# Design review: a three-helix minibinder against a doublecortin domain-containing protein from *Caenorhabditis*

Target sequence: MKPTKKPVLVVVKGGDRVGEPVPTYLAEIHGKASFKLPRVAQYIRFVKNEDNEFFDQQVILLCGAKIQTECGFWKSLQTGKVYSEGVTSYDKNKGALVIKNMGPGDFGMYSSAGVGGKFYNVQEKPASG
Starting binder sequence: DEEEEDEEEIKRYYKVAQSPEFQKLRRRLEKKVKEAKAKGKGKKSSDEIQQEVAQLIIDFYDKFVKKVEQQ

The predicted pose of the binder on its target:
């Protein structure tokens, strides 16, 4: 066995135990979300659909040096539909996945693809007074 | 090299997600989420229900990842 790939099953320790509360990040529509996940080429998310009874499983392949097309957008694993709400990137300095200009379809559960350990629950902030 | 492996991995994601097995599991997840929300309504806080739903999604995702690794 040759571990020559990007880390797939390695997660940062501290909160990846089964049954532990999932950390929550509160973001605003049109705002920015920034939350720490291990750096990988692919991220997954489970976002609610219009009736809140369904979760659409989506994947994004981040653009890289060779991969500069068919990347940088979320795509449904069920339907193949492309979602261009919010602009998703990875901030190496913060070690965080960043979504700018949050839309209604960007709220839900996020994780590094291929790793079953760490999730962030991204929820809409209540309107502030 | 690594980018080609990433593209192949995402093809495995689509294959597993669209399989009859996981389409069935997704429908079961939907039912479990609906049931958890219904049982918690008026008895549990929104945060508690969201954490229960999050755990159901994590359980589903763990099965998904394992199947992808078997491809």
């Amino acid at each position: 066995m040759k571990p020559t790939k990007k880390p797939v099953l390695v997660v940062v320790k501290g909160g990846d135990r089964v049954g532990e509360p999932v950390p929550t990040y509160l973001a605003e529509i049109h705002g920015k979300a920034s939350f720490k996940l291990p750096r990988v080429a692919q991220y997954i998310r489970f976002v609610k659909n219009e009736d809140n009874e369904f979760f659409d499983q989506q994947v994004i392949l981040l653009c890289g040096a060779k991969i500069q097309t068919e990347c940088g957008f979320w795509k449904s694993l069920q339907t193949g539909k492309v979602y261009s709400e919010g602009v998703t990137s990875y901030d190496k300095n913060k070690g965080a996945l960043v979504i700018k200009n949050m839309g209604p379809g960007d709220f839900g559960m996020y994780s590094s693809a291929g790793v079953g350990g760490k999730f962030y629950n991204v929820q809409e902030k209540p309107a502030s007074g | 090299d690594e980018e080609e492996e990433d593209e192949e991995e995402i093809k495995r994601y689509y294959k597993v997600a669209q399989s009859p097995e996981f389409q069935k599991l997704r429908r079961r997840l939907e039912k479990k989420v609906k049931e958890a929300k219904a049982k918690g309504k008026g008895k549990k806080s929104s945060d508690e229900i969201q954490q229960e739903v999050a755990q159901l999604i994590i359980d589903f995702y763990d099965k998904f990842v394992k199947k992808v690794e078997q491809q």

The structures, interfaces and rankings below all come from computation on modelled complexes; none has been tested by experiment.

## E30N + I57W

On helix 2, E30 lies against target F54. On helix 3, I57 sits among target F46, F55 and M109. This candidate swaps E30 for a neutral amide and I57 for a much larger aromatic.

The candidate scores below the parent sequence, which stays in place. N30 keeps F54 and its side chain adds a hydrogen bond to the backbone of F55, while W57 keeps F46 and M109 but loses F55. Tryptophan's bulk may suit this pocket less well than isoleucine, though the pair does not separate the two edits.

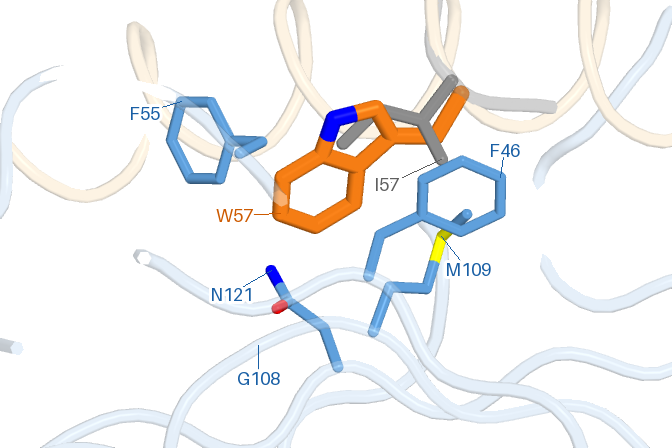
Close-up of I57W with target residues F46, F55, G108, M109 and N121; the old side chain is gray, the new one orange and the target's residues blue. These views use one predicted model apiece and draw its polar contacts as dashes; the description keeps to bonds found in a majority of the models.

## F64L + E69Y

Both edits are near the end of helix 3. F64 lightly touches target Q57 and L77, and E69 only brushes G114. Leucine shortens the first side chain, and tyrosine puts an aromatic ring at the second.

Predicted binding is reduced, and the parent sequence stands. Y69 gains contact with target L9 and G114, but L64 keeps only a light touch on Q57, and the binder's Y13 loses V59. The new tyrosine contacts may not repay what is lost elsewhere.

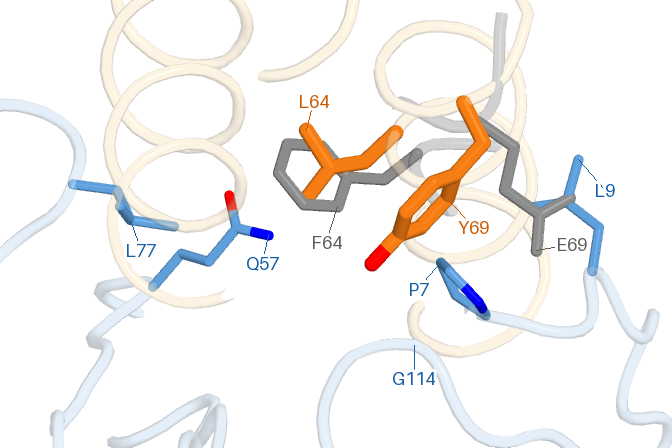
Close-up of F64L and E69Y with target residues P7, L9, Q57, L77 and G114.

## K34L + Q50N

K34, in helix 2, has no lasting contact with the target. Q50, in helix 3, just reaches target N121 and Q123. The edits replace a charged side chain with a greasy one and shorten an amide.

Computed binding goes down sharply, so neither edit is kept. L34 still finds no partner. N50 now meets F55, but the binder settles differently: E3 loses a hydrogen bond to I67, Y13 loses V59 and I58 loses M109. Those losses fit the drop, but do not show which edit causes it.

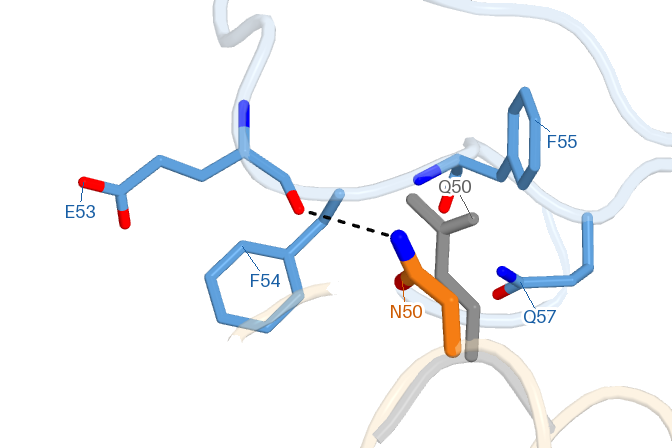
Close-up of Q50N, with the old binder laid onto the new pose, and target residues E53, F54, F55 and Q57.

## E3M + E69P

At the start of helix 1, the side chain of E3 hydrogen-bonds to the backbone of target K66 and I67 and lies against both residues. E69, late in helix 3, brushes G114. Methionine removes the charge at position 3, and proline replaces the second glutamate.

This pair is predicted to weaken binding, and the parent sequence is unchanged. M3 still covers K66 and I67 but makes no hydrogen bonds there. P69 has no lasting contact, and Y61 loses its hydrogen bond to the backbone of G114. The loss of polar pairing at position 3 is a likely contributor, not an isolated cause.

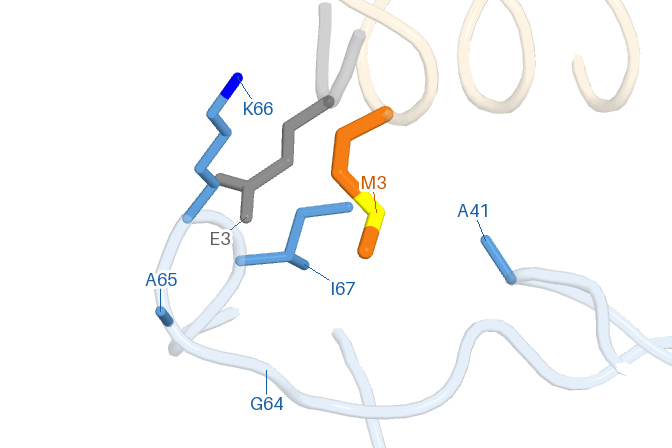
Close-up of E3M with target residues A41, G64, A65, K66 and I67.

## R26F + K32R

R26, in helix 2, rests on target Q78. K32, further along the same helix, does not engage the target. The candidate replaces arginine with a flat, uncharged aromatic and trades one positive charge for another.

Scores rise above the parent, and both edits are carried forward. F26 reaches F55, D56 and Q57 as well as Q78, while R32 remains without a contact. D1 also gains K66, and Q23 a hydrogen bond to Q78. The wider aromatic contact at position 26 is the most visible reason for the gain, although the edits were not tested apart.

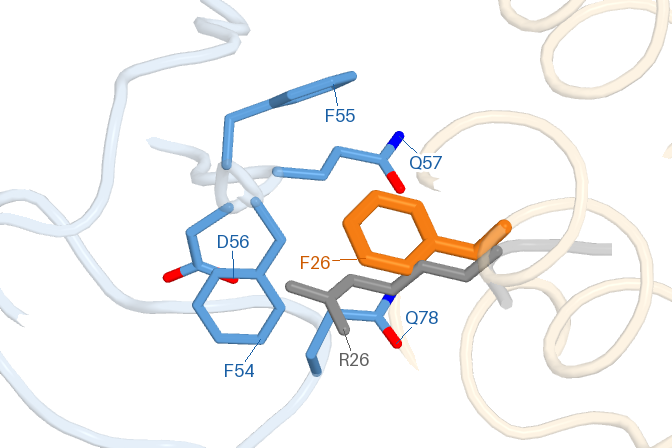
Close-up of R26F with target residues F54, F55, D56, Q57 and Q78.

## Q55W + I58Y

In helix 3, Q55 skims target R17 and I58 lies against F119. Both positions receive larger aromatic side chains.

The result falls below the parent sequence, which is retained. W55 contacts V18 and G19, and Y58 touches R17 and G117 while keeping F119. Meanwhile D1 loses K66 and I57 loses M109. Extra aromatic surface here may come at the expense of contacts already in place.

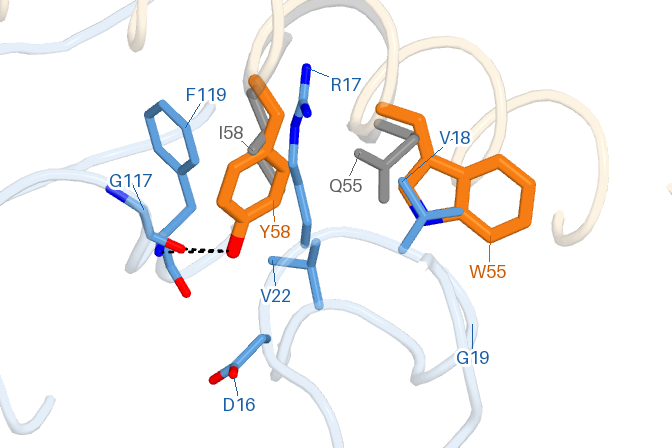
Close-up of Q55W and I58Y with target residues D16, R17, V18, G19, V22, G117 and F119.

## Q51W + D59Y

Q51, at the front of helix 3, uses its side chain to hydrogen-bond to the backbone of target V22. D59, on the same helix, has no lasting contact. Both polar residues become large aromatics.

Computed binding drops a long way, and the parent sequence remains. The model gives no reliable placement for this candidate, so new contacts cannot be read. Tryptophan cannot reproduce glutamine's amide, which may matter at position 51, but D59Y could also contribute.

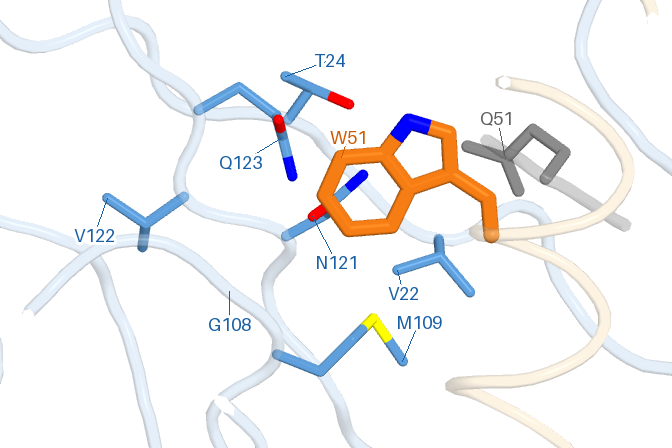
Close-up of Q51W, with the variant laid onto the earlier design's pose, and target residues V22, T24, G108, M109, N121, V122 and Q123.

## Y13F + Q18F

Both residues are on helix 1. Y13 lies against target I44, V59 and A113, and the side chain of Q18 hydrogen-bonds to the backbone of L77 and Q78. Each becomes phenylalanine: one edit removes a hydroxyl, the other an amide.

Predicted binding is strongly reduced, and neither edit advances. F13 keeps only A113, and F18 merely grazes L77. E4 gains a salt bridge with K66, but D1 loses its own. Phenylalanine cannot make the side-chain hydrogen bonds of Q18, a plausible part of the cost.

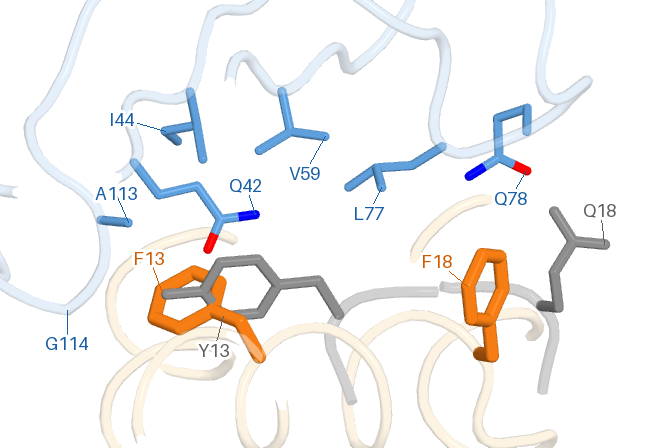
Close-up of Y13F and Q18F with target residues Q42, I44, V59, L77, Q78, A113 and G114.

## A17M + F26H

A17, on helix 1, is a small residue against target L77. F26, on helix 2, spans F55, D56, Q57 and Q78. Methionine enlarges the first, and histidine makes the second more polar.

The candidate ranks far below the parent sequence, which still holds. No trustworthy arrangement emerges, so the fate of these contacts is unknown. Added bulk at 17 and added polarity at 26 are both possible causes.

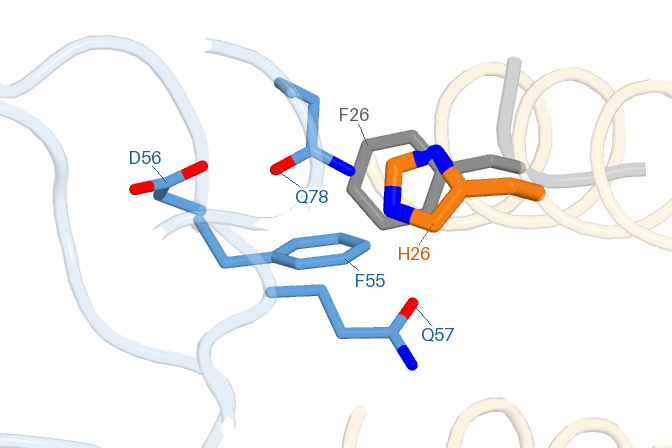
Close-up of F26H with target residues F55, D56, Q57 and Q78.

## A54K + F64T

On helix 3, A54 sits against target M109 and F64 against Q57. The edits place a long, charged side chain at the first position and a small, polar one at the second.

This candidate is predicted to weaken binding severely, leaving the parent as it was. Its modelled placement is too uncertain to interpret. Lysine's charge is poorly matched to a greasy neighbor such as M109, though the threonine may also do harm.

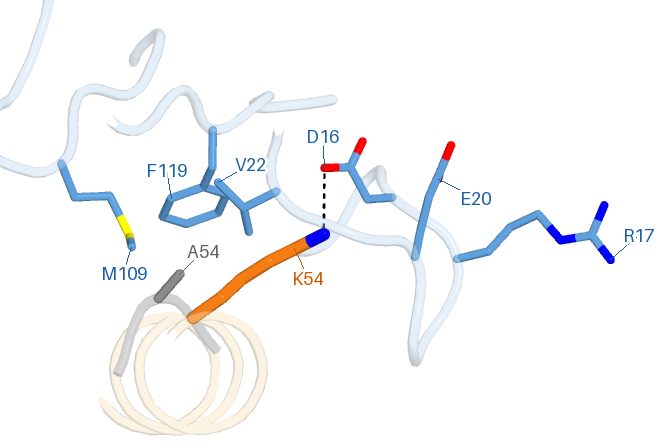
Close-up of A54K with target residues D16, R17, E20, V22, M109 and F119.

## Y14F + L29M

Y14, on helix 1, covers target K75 and L77. L29, on helix 2, has no lasting contact. Phenylalanine drops only the hydroxyl at 14, while methionine offers a more flexible greasy chain at 29.

Predicted binding is essentially unchanged, and the parent sequence is kept. F14 holds K75 and L77 and adds V59; M29 lightly meets F55. Q18 loses its hydrogen bond to Q78. The Y14 hydroxyl has no modelled hydrogen bond to the target, which may explain why its removal is tolerated.

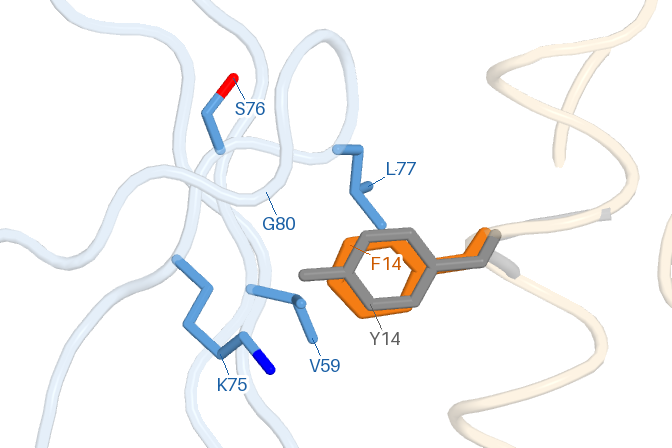
Close-up of Y14F with target residues V59, K75, S76, L77 and G80.

## E3A + A17V

E3 now lies along target G64, A65, K66 and I67, with side-chain hydrogen bonds to the backbone of the last three. A17 rests on L77. Alanine cuts E3 short, and valine slightly enlarges A17.

Scores land far below the parent, so both edits are dropped. A3 retains K66 and I67 but loses the hydrogen bonds; V17 still contacts L77. The binder also shifts, and D1 loses its salt bridge with K66. As with methionine at position 3, the missing carboxylate is a reasonable suspect, but A17V is not cleared.

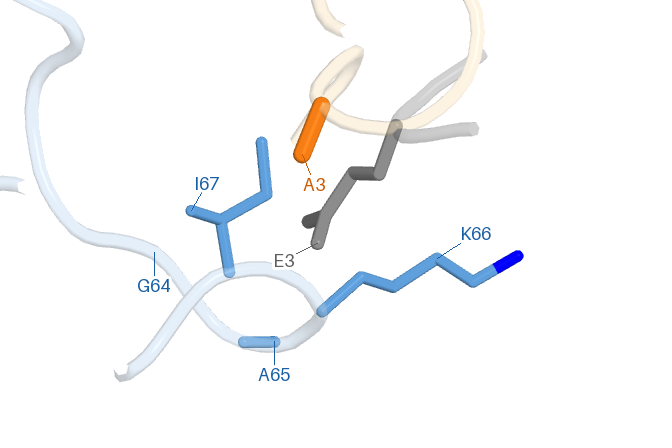
Close-up of E3A with target residues G64, A65, K66 and I67.

## Y14W + E30M

Y14 again covers target K75 and L77, and E30 lies against F54. Tryptophan enlarges the ring at 14, and methionine removes the charge at 30.

Computed binding falls heavily; the parent sequence is not replaced. W14 adds V59 and S76, and M30 keeps F54, yet the binder moves and D1 and E3 lose polar contacts around K66 and I67. The larger ring may push the helix from its preferred seat.

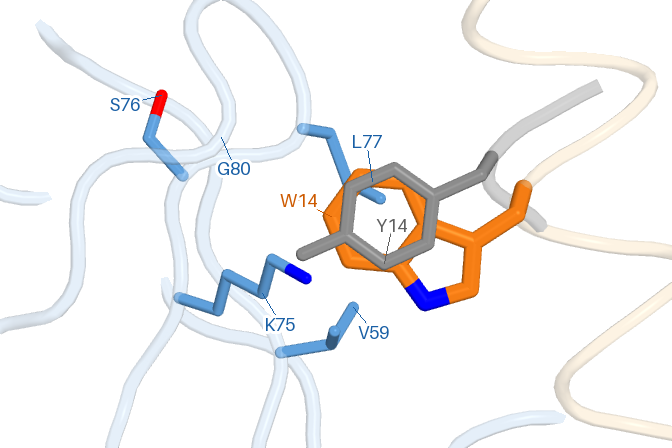
Close-up of Y14W with target residues V59, K75, S76, L77 and G80.

## Y14E + F64T

Here the aromatic Y14, against target K75 and L77, becomes a negatively charged glutamate. F64, against Q57, becomes threonine.

The pair scores far below the parent, which carries on. E14 has only slight contact with V59 and L77, T64 has no lasting contact, and the shifted binder loses D1's salt bridge with K66. Glutamate lacks the greasy surface that phenylalanine preserves at position 14, but F64T clouds the comparison.

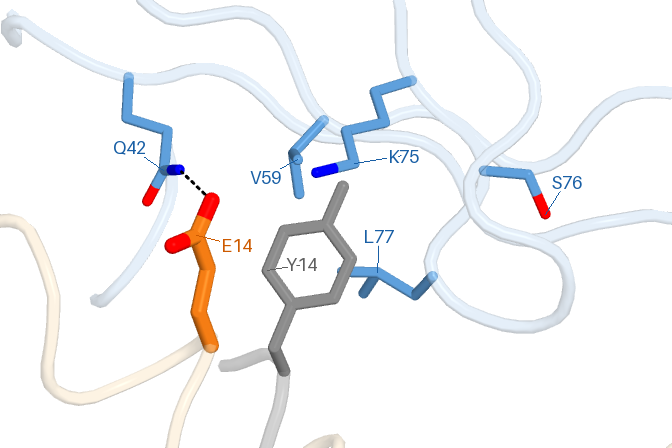
Close-up of Y14E with target residues Q42, V59, K75, S76 and L77.

## I10V + F60Y

I10, on helix 1, touches target V59 and L61. F60, on helix 3, lies against F46. Valine trims the first side chain slightly, and tyrosine adds a hydroxyl to the second.

Predicted binding is improved, and both edits join the parent sequence. V10 keeps L61 but gives up V59. Y60 keeps F46 and gains contact and a hydrogen bond with Q57, while E9 gains Q42. The new polar pairing at position 60 is a likely source of benefit, though I10V is not separated from it.

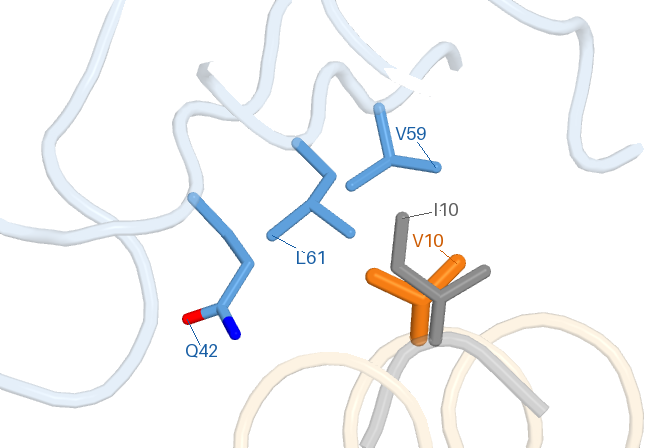
Close-up of I10V with target residues Q42, V59 and L61.

## E9Y + Q50E

E9, on helix 1, rests on target Q42. Q50, on helix 3, faintly touches N121 and Q123. One edit exchanges charge for an aromatic ring; the other exchanges an amide for a charge.

Scores stay level with the parent, and neither edit is adopted. Y9 still meets Q42, and E50 keeps its faint contacts. F64 gains Q57, but Y13 loses V59 and Y60 loses its packing against Q57. These mixed changes are consistent with little net effect.

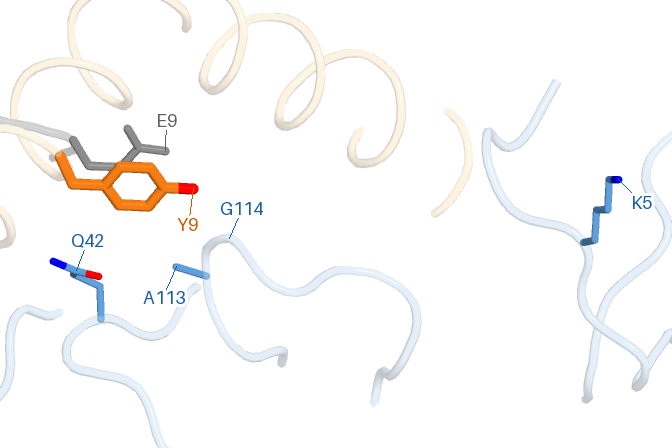
Close-up of E9Y with target residues K5, Q42, A113 and G114.

## V33I + K63E

V33, on helix 2, contacts target F54. K63, on helix 3, has no lasting partner. Isoleucine adds a little bulk at 33, and glutamate reverses the charge at 63.

There is no meaningful change in predicted binding, so the parent sequence stays. I33 contacts F55 instead of F54, and E63 remains unpartnered. One greasy contact appears to replace another.

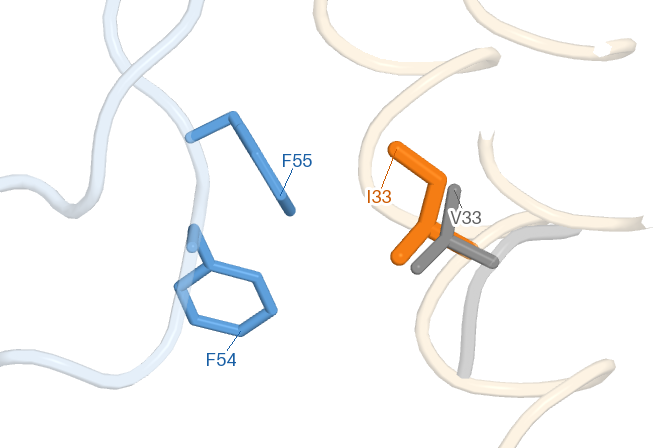
Close-up of V33I with target residues F54 and F55.

## F26I + F64L

F26, on helix 2, lies across target F54, Q57 and Q78. F64, on helix 3, lightly touches Q57 and L77. Both aromatics become smaller, branched greasy residues.

Computed binding goes down, and the parent keeps both phenylalanines. I26 contacts only F55, while L64 makes light contacts with I44, Q57 and L77. Y13 loses V59 and L77, and Q23 its hydrogen bond to Q78. Isoleucine's smaller surface may not replace the ring at 26.

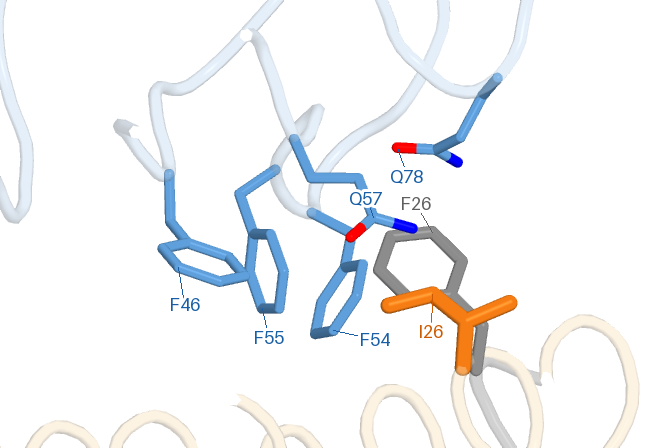
Close-up of F26I with target residues F46, F54, F55, Q57 and Q78.

## E30D + D62S

E30, on helix 2, contacts target F54, while D62, on helix 3, has no lasting contact. Aspartate shortens the first side chain but keeps its charge; serine removes the charge from the second.

The candidate matches the parent in predicted binding and is not carried forward. D30 slightly touches F55 instead of F54, and S62 skims V12. These small contact changes fit the flat result.

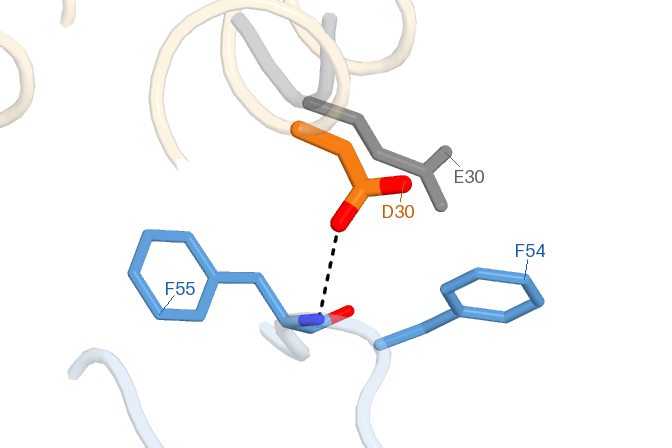
Close-up of E30D with target residues F54 and F55.

## The resulting design

The best-scoring sequence carries R26F, K32R, I10V and F60Y. Its predicted binding is far stronger than that of the starting design.

Final binder sequence: DEEEEDEEEVKRYYKVAQSPEFQKLFRRLEKRVKEAKAKGKGKKSSDEIQQEVAQLIIDYYDKFVKKVEQQ

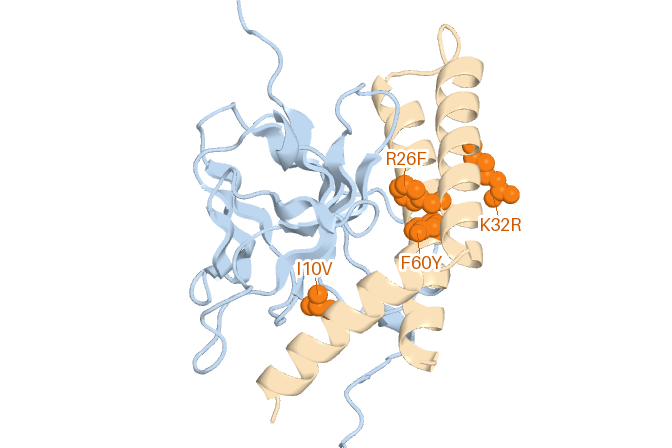
The whole final complex, with the target pale blue, the binder pale orange and the side chains that differ from the start shown as orange spheres.

## What this target wants from a binder

The predictions favor a polar anchor at the start of helix 1. E3 should keep a carboxylate that can hydrogen-bond to the target backbone around A65, K66 and I67; both uncharged replacements came with losses. D1 adds a salt bridge to K66. Q18 and Q51 also look best left as glutamine, given their side-chain hydrogen bonds to the target backbone, although their replacements were tested only in pairs.

Along helix 1, position 14 appears to want a medium-sized aromatic: phenylalanine is tolerated beside L29M, while the candidates with tryptophan or glutamate fare much worse. A17 is safest small, with the caution that both larger versions had a partner edit.

On helix 2, phenylalanine at 26 is the favored choice against target F54, Q57 and Q78. The arginine it replaced and the histidine and isoleucine tried later all belong to lower-scoring sequences. Position 30 is more forgiving, since aspartate leaves the score level.

On helix 3, the predictions favor greasy residues at 54, 57 and 58, facing target residues such as F46, M109 and F119, without extra bulk or charge. Tyrosine at 60 combines an aromatic face for F46 with a hydrogen bond to Q57. Phenylalanine at 64 is worth keeping, as every candidate that replaced it lost ground, always alongside another edit.

Above all, avoid judging an edit by its new contacts alone. Several candidates gained aromatic contacts and still scored lower, often as contacts elsewhere disappeared. Testing the paired edits singly would show which of these lessons hold.